Mutating a minibinder against an Actinacidiphila SRPBCC domain protein

The target is an SRPBCC domain-containing protein from Actinacidiphila.

Target sequence: MTSDNSYTKTLSLAATREEVFAALTDPDQVTAWWSAKSTTGSGETGGELQITFGTEEQPTVMRVLAAHRPDVVVWEVTSSPLIPDWEGTRPTFTMTTTDGGCRLDFTHHGLVPTLECFELCNVDWRRFLVRLGAHAEQHG

Starting binder: SRPERRFVELVREYLALRIEDAGSAEALRRYSPEEMRRLARNARWYVRMNMPPEDAFELPEDELVALIRQILAE

This is the structural model for those sequences.
Amino acid sequence: MTSDNSYTKTLSLAATREEVFAALTDPDQVTAWWSAKSTTGSGETGGELQITFGTEEQPTVMRVLAAHRPDVVVWEVTSSPLIPDWEGTRPTFTMTTTDGGCRLDFTHHGLVPTLECFELCNVDWRRFLVRLGAHAEQHG
Amino acid sequence: SRPERRFVELVREYLALRIEDAGSAEALRRYSPEEMRRLARNARWYVRMNMPPEDAFELPEDELVALIRQILAE
Repeated sequence: MTSDNSYTKTLSLAATREEVFAALTDPDQVTAWWSAKSTTGSGETGGELQITFGTEEQPTVMRVLAAHRPDVVVWEVTSSPLIPDWEGTRPTFTMTTTDGGCRLDFTHHGLVPTLECFELCNVDWRRFLVRLGAHAEQHG
Repeated sequence: SRPERRFVELVREYLALRIEDAGSAEALRRYSPEEMRRLARNARWYVRMNMPPEDAFELPEDELVALIRQILAE
């Protein structure tokens, strides 16, 4: 059994690396593409994002382990009352320049098929990574 | 009511996404009772994440399982 069963997606985007990086580090942009109720805090390295969804009162909290402009963002989920399985996992975004814009390589380290939330998270990341790309293309 | 209709719409939306991944509604209909309860809990998470804040509505897990089975039987 490999430790590399973590959820992974690759997208080709028309947005630039800088536009995608901005979408991941600006709290108002995170709210927009993730369809959150609100996002507060800082998306820079060492900061913390608090993202509130839907009818939930308590936020999902992301510690920003790395925000290396313009090509790497790493979050660690430190609190996830909505989806408890997320705690300790690390959504990781890597952006590489391409002729058409950028390639986004997404890995959610620790989000593995045996987690209770996996099927939900698969459908949600599939949707929301597309929205992230569309948002970045329009706000660039 | 509008919150109840919105809740049911979101459950249907989630199930459509899961049917696409599973390849058929039949694959989900064959779930054991434990698997069905897990599906219901995942559907509840989907609803909570996507429900407009002003339209809060919830079903107990057993009622949500019953709703899911009804939808899958269509």

The structures and binding effects described here, however plausible, are computed predictions and not measurements.

Trial 1 mutates the binder from D to V at position 21, N to I at 42 and M to N at 51. D21 bonds to target N122 and R126, N42 hydrogen-bonds to the backbone of target E116 and L120, and M51 rests on target T55. Once these mutations are introduced, the predicted interaction weakens sharply. No reliable pose emerges. Losing polar anchors on both binding helices may be responsible, and the starting design remains the baseline.

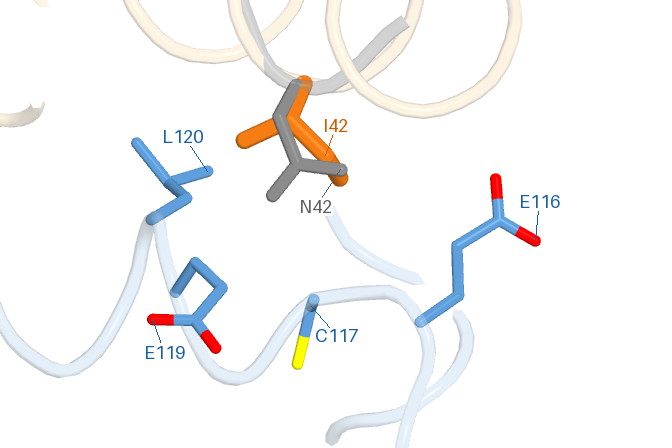
N to I at 42, overlaid on the earlier pose near target E116 and L120, with the old side chain gray, the new one orange and target residues blue. Dashes in these pictures mark polar contacts in a single prediction; some don't hold up in repeat predictions, and the text doesn't count them.

Trial 2 changes E to Y at position 4 and R to Y at 18. E4 has no stable contact, while R18 lies against target E119. If the binder takes on both, its engagement is predicted to be impaired. Y18 still touches that glutamate but offers no positive charge, a possible cost. The pair is dropped.

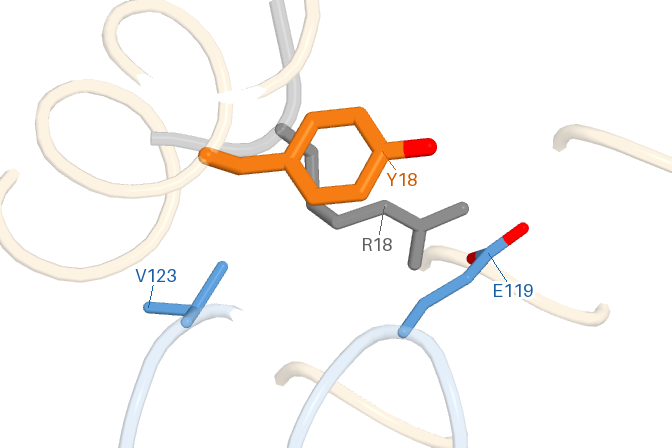
R to Y at 18, beside target E119 and V123.

Trial 3 changes Y to F at position 14, R to V at 18 and Y to H at 46. Y14 covers target L120 and V123, R18 meets target E119, and Y46 touches target L120 and hydrogen-bonds to target R127. With these mutations, the modelled grip is worse. F14 keeps its packing and H46 bonds to target D124, but V18 only grazes the target. Lost reach at 18 may outweigh the gains, and none is kept.

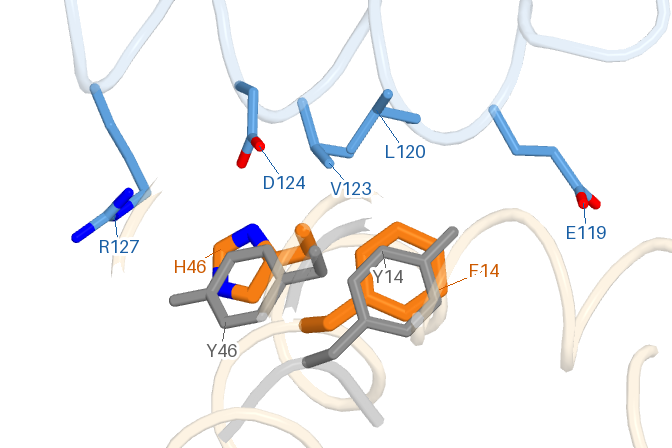
Y to H at 46 and Y to F at 14, near target L120, V123, D124 and R127.

Trial 4 changes L to E at position 17 and N to Q at 42, both helical sites. L17 sits on target V123, and N42 bonds to the backbone of target E116 and L120. This variant is predicted to bind better. E17 keeps the V123 contact and adds a salt bridge to target R126. The longer Q42 trades the L120 backbone bond for one to target E119, and binder E13 now pairs with target R127. Better polar matching probably helps, though neither mutation is isolated. This becomes the baseline.

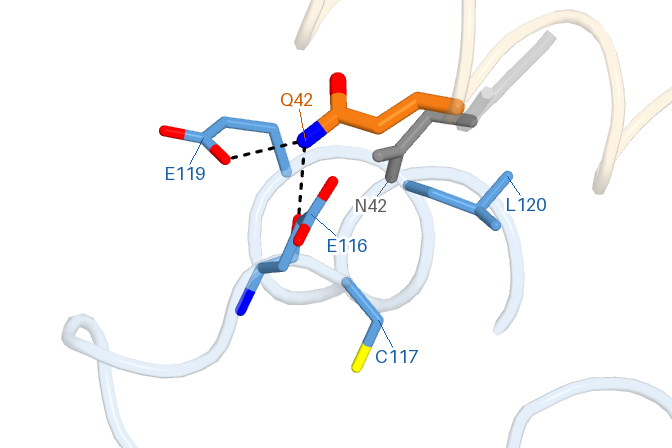
N to Q at 42, among target E116, E119 and L120.

Trial 5 changes W to I at position 45, in helix 3, where the indole lies on target E116, C117 and L120. The mutant should bind more avidly than the baseline, by prediction. I45 contacts target I83 and L120, and binder M49 also reaches I83. A compact branched side chain apparently fits this hydrophobic patch better than a broad ring. The mutation is carried forward.

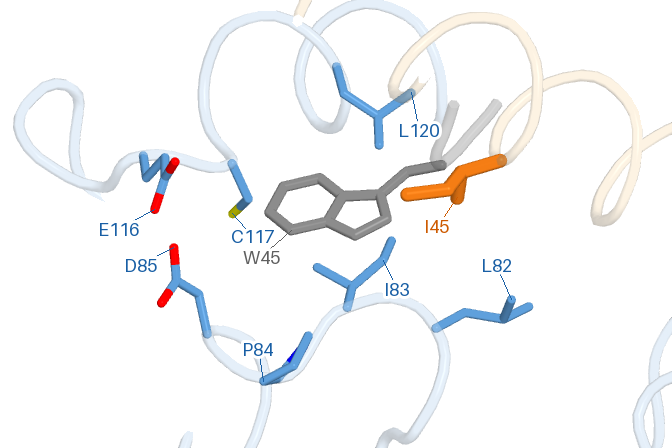
W to I at 45, near target I83, E116, C117 and L120.

Trial 6 changes Q to M at position 42. Q42 hydrogen-bonds to target E119 and leans on target L120. In the model, this seems strongly unfavorable to binding. M42 keeps the packing but loses the bond, and binder R38 loses its salt bridge to E119. The sizes are similar, so the amide itself probably matters. Q42 stays.

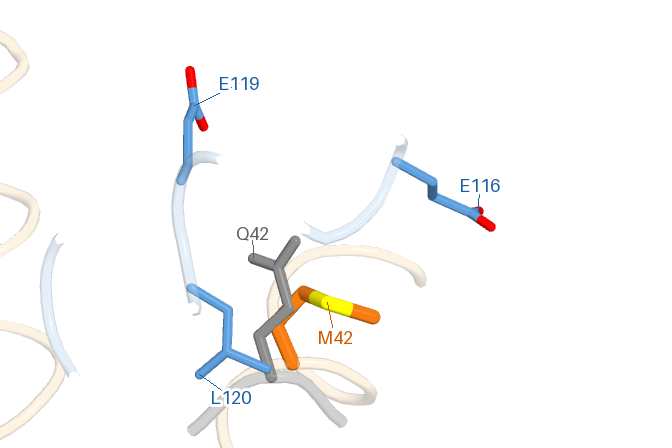
Q to M at 42, beside target E119 and L120.

Trial 7 changes Y to R at position 46, where the ring rests on target V123 and R127. Once it is introduced, the computed interaction weakens greatly. R46 gains a salt bridge to target D124 but puts positive charge beside target R127, and binder Y14, E17 and R18 lose contacts. Repulsion and the missing ring likely outweigh the new bridge, and the baseline stands.

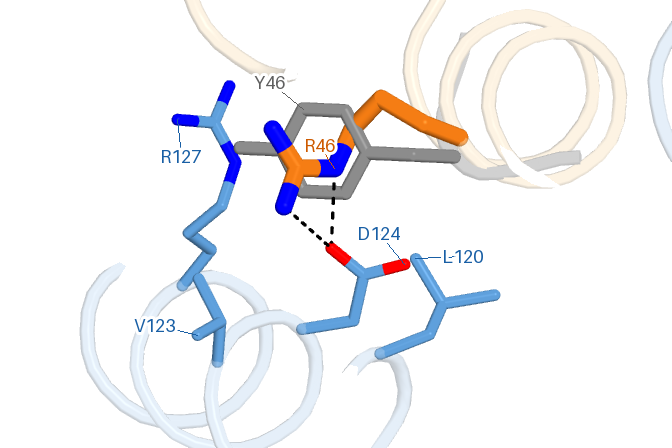
Y to R at 46, near target V123, D124 and R127.

Trial 8 changes D to E at position 21 and I to V at 45. D21 bonds to target N122 and R126, and I45 touches target I83 and L120. If the binder takes on these mutations, its predicted engagement is impaired. Both residues keep their partners, so the contacts do not explain the loss. Valine may fill the patch less well, or glutamate may be too flexible. Neither is kept.

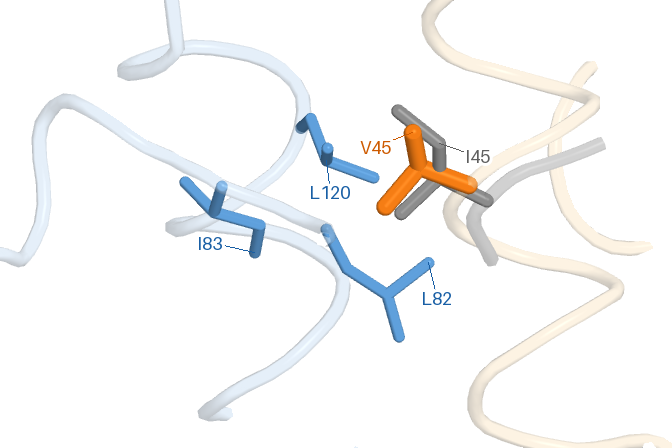
I to V at 45, near target L82, I83 and L120.

Trial 9 changes Y to L at position 31, Y to F at 46 and M to A at 51. Y31, in a loop, has no lasting contact, Y46 rests on target V123 and R127, and M51 grazes target S35. With all three, the binder is predicted to grip better. F46 also reaches target L120, while L31 stays clear and A51 only brushes target G54 and T55. Binder E17 gains a bridge to target R127, and binder Y14 and R38 regain bonds to the target backbone. A ring without the hydroxyl may seat better, but the credit cannot be divided. All three enter the baseline.

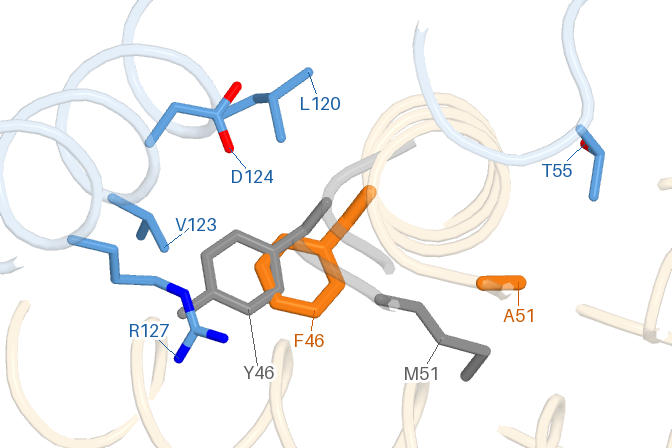
Y to F at 46 and M to A at 51, with target T55, L120, V123 and R127.

Trial 10 changes E to R at position 13 and E to Q at 17. Both glutamates pair with target R127, and E17 also with target R126. This variant is predicted to bind worse. R13 finds no stable partner, and Q17 keeps its V123 contact but offers R126 only a hydrogen bond. The target's adjacent arginines appear to favor acids, and the glutamates stay.

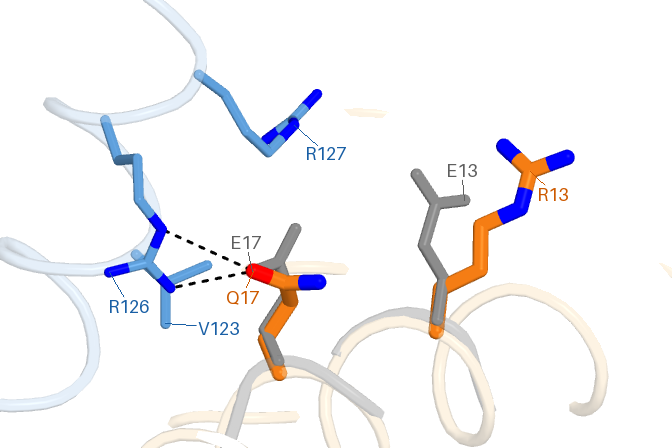
E to Q at 17 and E to R at 13, facing target V123, R126 and R127.

Trial 11 changes R to Y at position 48 and N to Q at 50. R48 bridges to target E56, touches target L82 and shares a backbone bond with target T55, while N50 skims target R127. The mutant is expected to bind far less avidly than the baseline. Y48 retains only L82, and Q50 bonds to target R131. Losing the hold on the target's T55 and E56 loop is a plausible cause. Both are dropped.

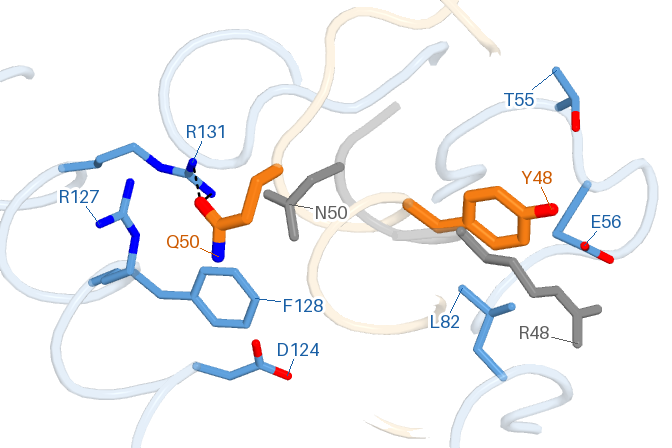
R to Y at 48 and N to Q at 50, with target T55, E56, L82 and R131.

Trial 12 changes I to Q at position 45 and A to N at 51. I45 nestles against target L82, I83 and L120, and A51 brushes target G54 and T55. The pair seems unfavorable to predicted binding. Q45 bonds to the L82 backbone but leaves I83, N51 makes no stable contact, and binder R48 loses its loop bonds. An amide probably suits this greasy patch poorly. The baseline is unchanged.

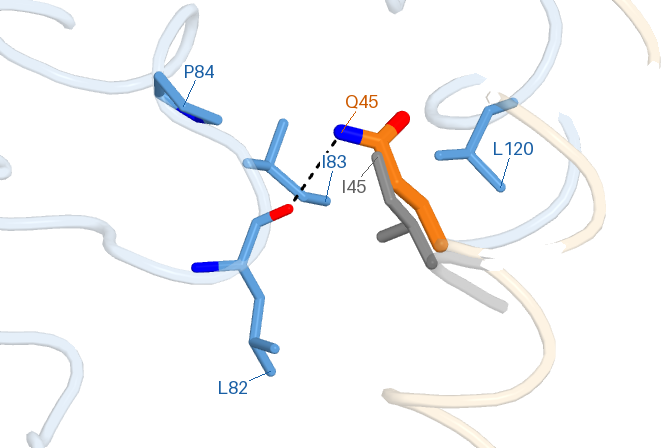
I to Q at 45, near target L82, I83 and L120.

Trial 13 changes E to Q at position 17, R to Q at 18 and R to Q at 41. E17 pairs with target R126 and R127, R18 lies on target E119, and R41 pairs with target E116. Once these are introduced, the modelled interaction weakens severely. Q17 still hydrogen-bonds to R126, but Q18 hardly reaches the target and Q41 disengages. Neutral amides apparently cannot replace these complementary charges together, and none is kept.

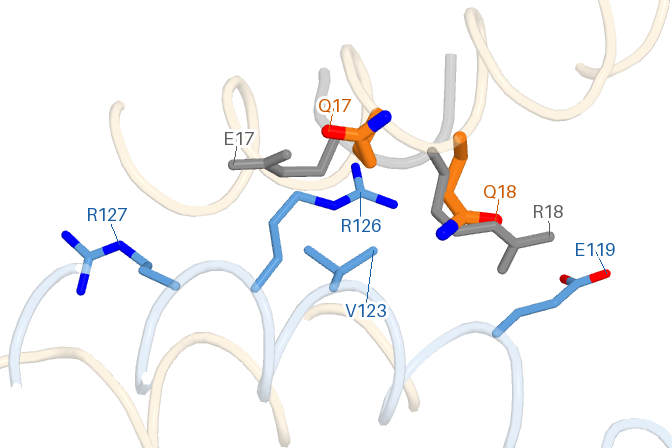
E to Q at 17 and R to Q at 18, near target E119, R126 and R127.

Trial 14 changes R to Q at positions 18 and 48. R18 touches target E119, and R48 holds target T55, E56 and L82. If the binder takes on both, its engagement is predicted to suffer. Q18 makes only glancing contact. Q48 bonds to target G54 and T55, and binder R44 takes over the E56 bridge, which may soften the loss. Binder Y14, E17 and D21 lose bonds, however, and the arginines stay.

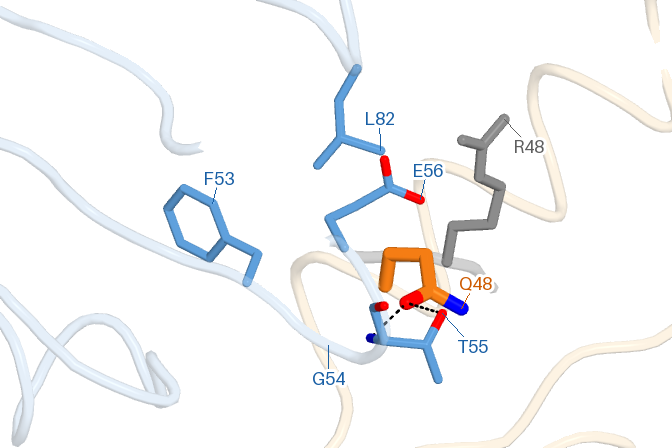
R to Q at 48, beside target G54, T55, E56 and L82.

Trial 15 changes Q to R at position 70, a helix 4 site with no stable target contact. With it, the predicted grip is about the same. R70 also stays clear, presumably too distant to matter. It is not adopted.

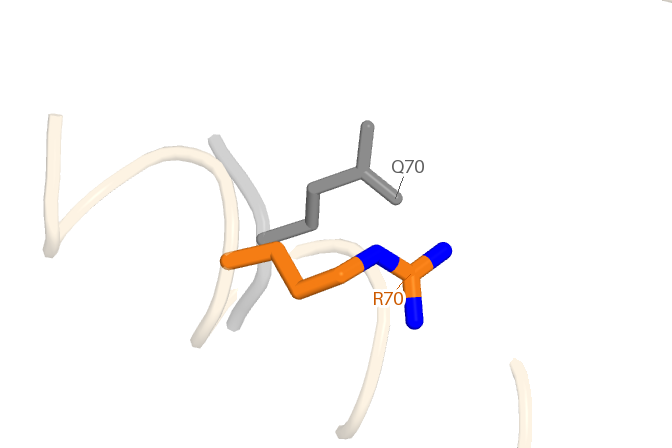
Q to R at 70, with no target residue close enough to draw.

Trial 16 changes E to H at position 13 and Y to Q at 14. E13 pairs with target R127, while Y14 covers target L120 and V123 and bonds to the L120 backbone. This variant is predicted to bind much worse. Both replacements merely graze those partners, and binder E17 and R41 lose salt bridges. Removing a central ring along with a charge likely loosens the wider interface. Both are dropped.

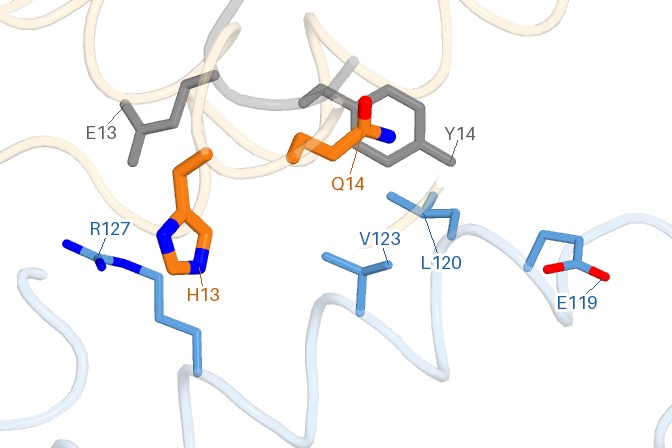
Y to Q at 14 and E to H at 13, near target L120, V123 and R127.

Trial 17 changes R to Q at position 18, N to L at 50 and A to S at 56. These binder residues touch target E119, R127 (faintly) and T55, respectively. The mutant is expected to bind far less avidly than the baseline. Its pose is too uncertain for contacts to explain why, and it is set aside.

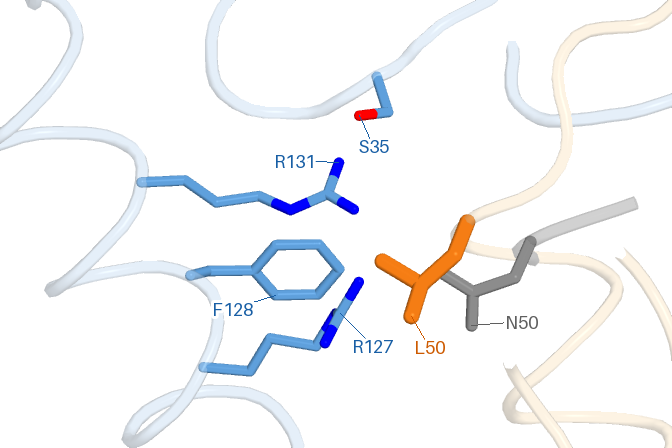
N to L at 50, near target R127, F128 and R131.

Trial 18 changes A to T at position 51, P to R at 53 and D to N at 55, all in a binder loop. A51 brushes target G54 and T55, P53 rests on target K37 and G54, and D55 has no lasting contact. In the model, the set seems inconsequential for binding. R53 gains a bridge to target E57 and a backbone bond to G54, while T51 and N55 add little. Binder R38, I45 and F46 lose contacts, perhaps cancelling the gain. The baseline stands.

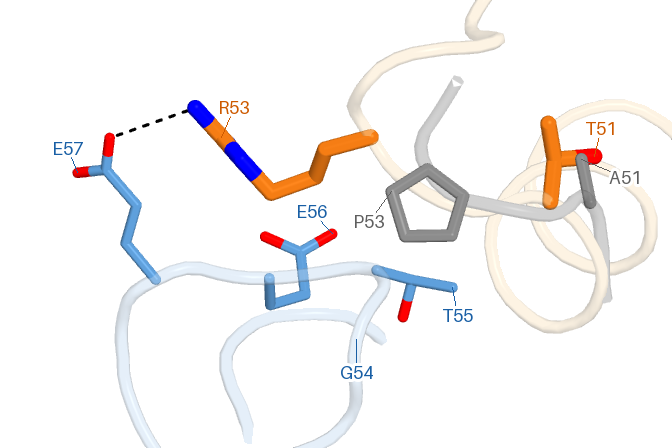
P to R at 53 and A to T at 51, with the old binder overlaid on the new pose near target G54, T55 and E57.

Trial 19 changes F to Y at position 57, a loop site without stable target contact. Once it is introduced, the predicted interaction persists essentially unaltered. The added hydroxyl finds no target partner, and binder F46 slips off target V123 at no evident cost. It is not adopted.

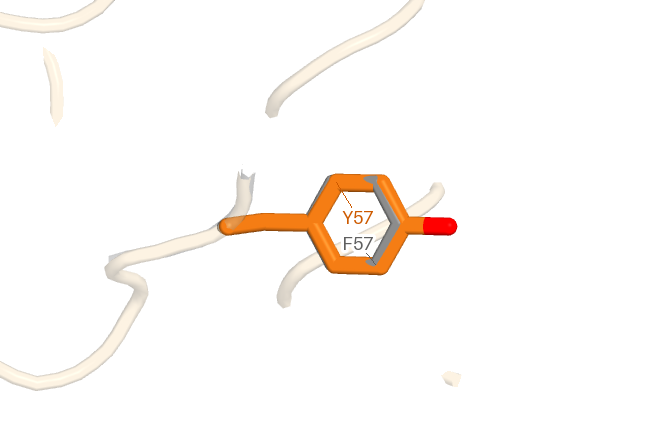
F to Y at 57, with no target residue close enough to draw.

The best design is that of trial 9, carrying E17, L31, Q42, I45, F46 and A51. It has a confidently modelled interface and is predicted to bind far better than the start.

Final binder: SRPERRFVELVREYLAERIEDAGSAEALRRLSPEEMRRLARQARIFVRMNAPPEDAFELPEDELVALIRQILAE

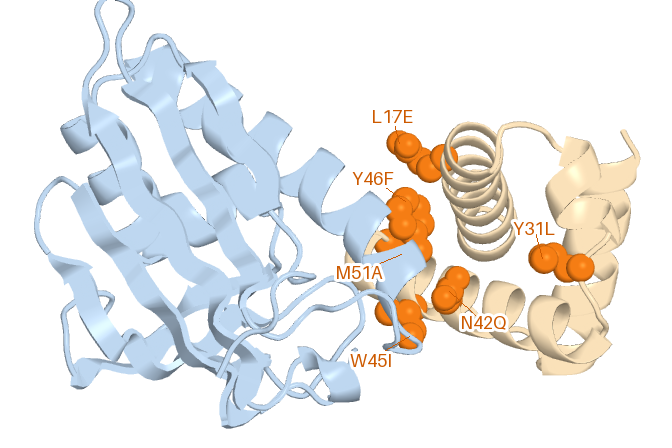
The final complex, with the target pale blue, the binder pale orange and side chains that differ from the start as orange spheres.

The predictions favor a hydrophobic center built from binder helices 1 and 3. Aromatic rings at 14 and 46 cover target L120 and V123, isoleucine at 45 fits against target L82, I83 and L120, and methionine at 49 extends the patch to target F53 and F128. Glutamine at 42 supplies an amide for target E119 and the E116 backbone.

Around that center, they favor matched charges: acids at binder 13, 17 and 21 facing target R126 and R127, and arginines at binder 18, 38, 41 and 48 facing target E119, E116 and E56. Most of these preferences rest on combined mutations or on contacts alone. The single mutations argue against tryptophan at 45, methionine at 42 and arginine at 46. Neutralizing the charged rim also looks costly, while binder positions 57 and 70 tolerate the changes tried.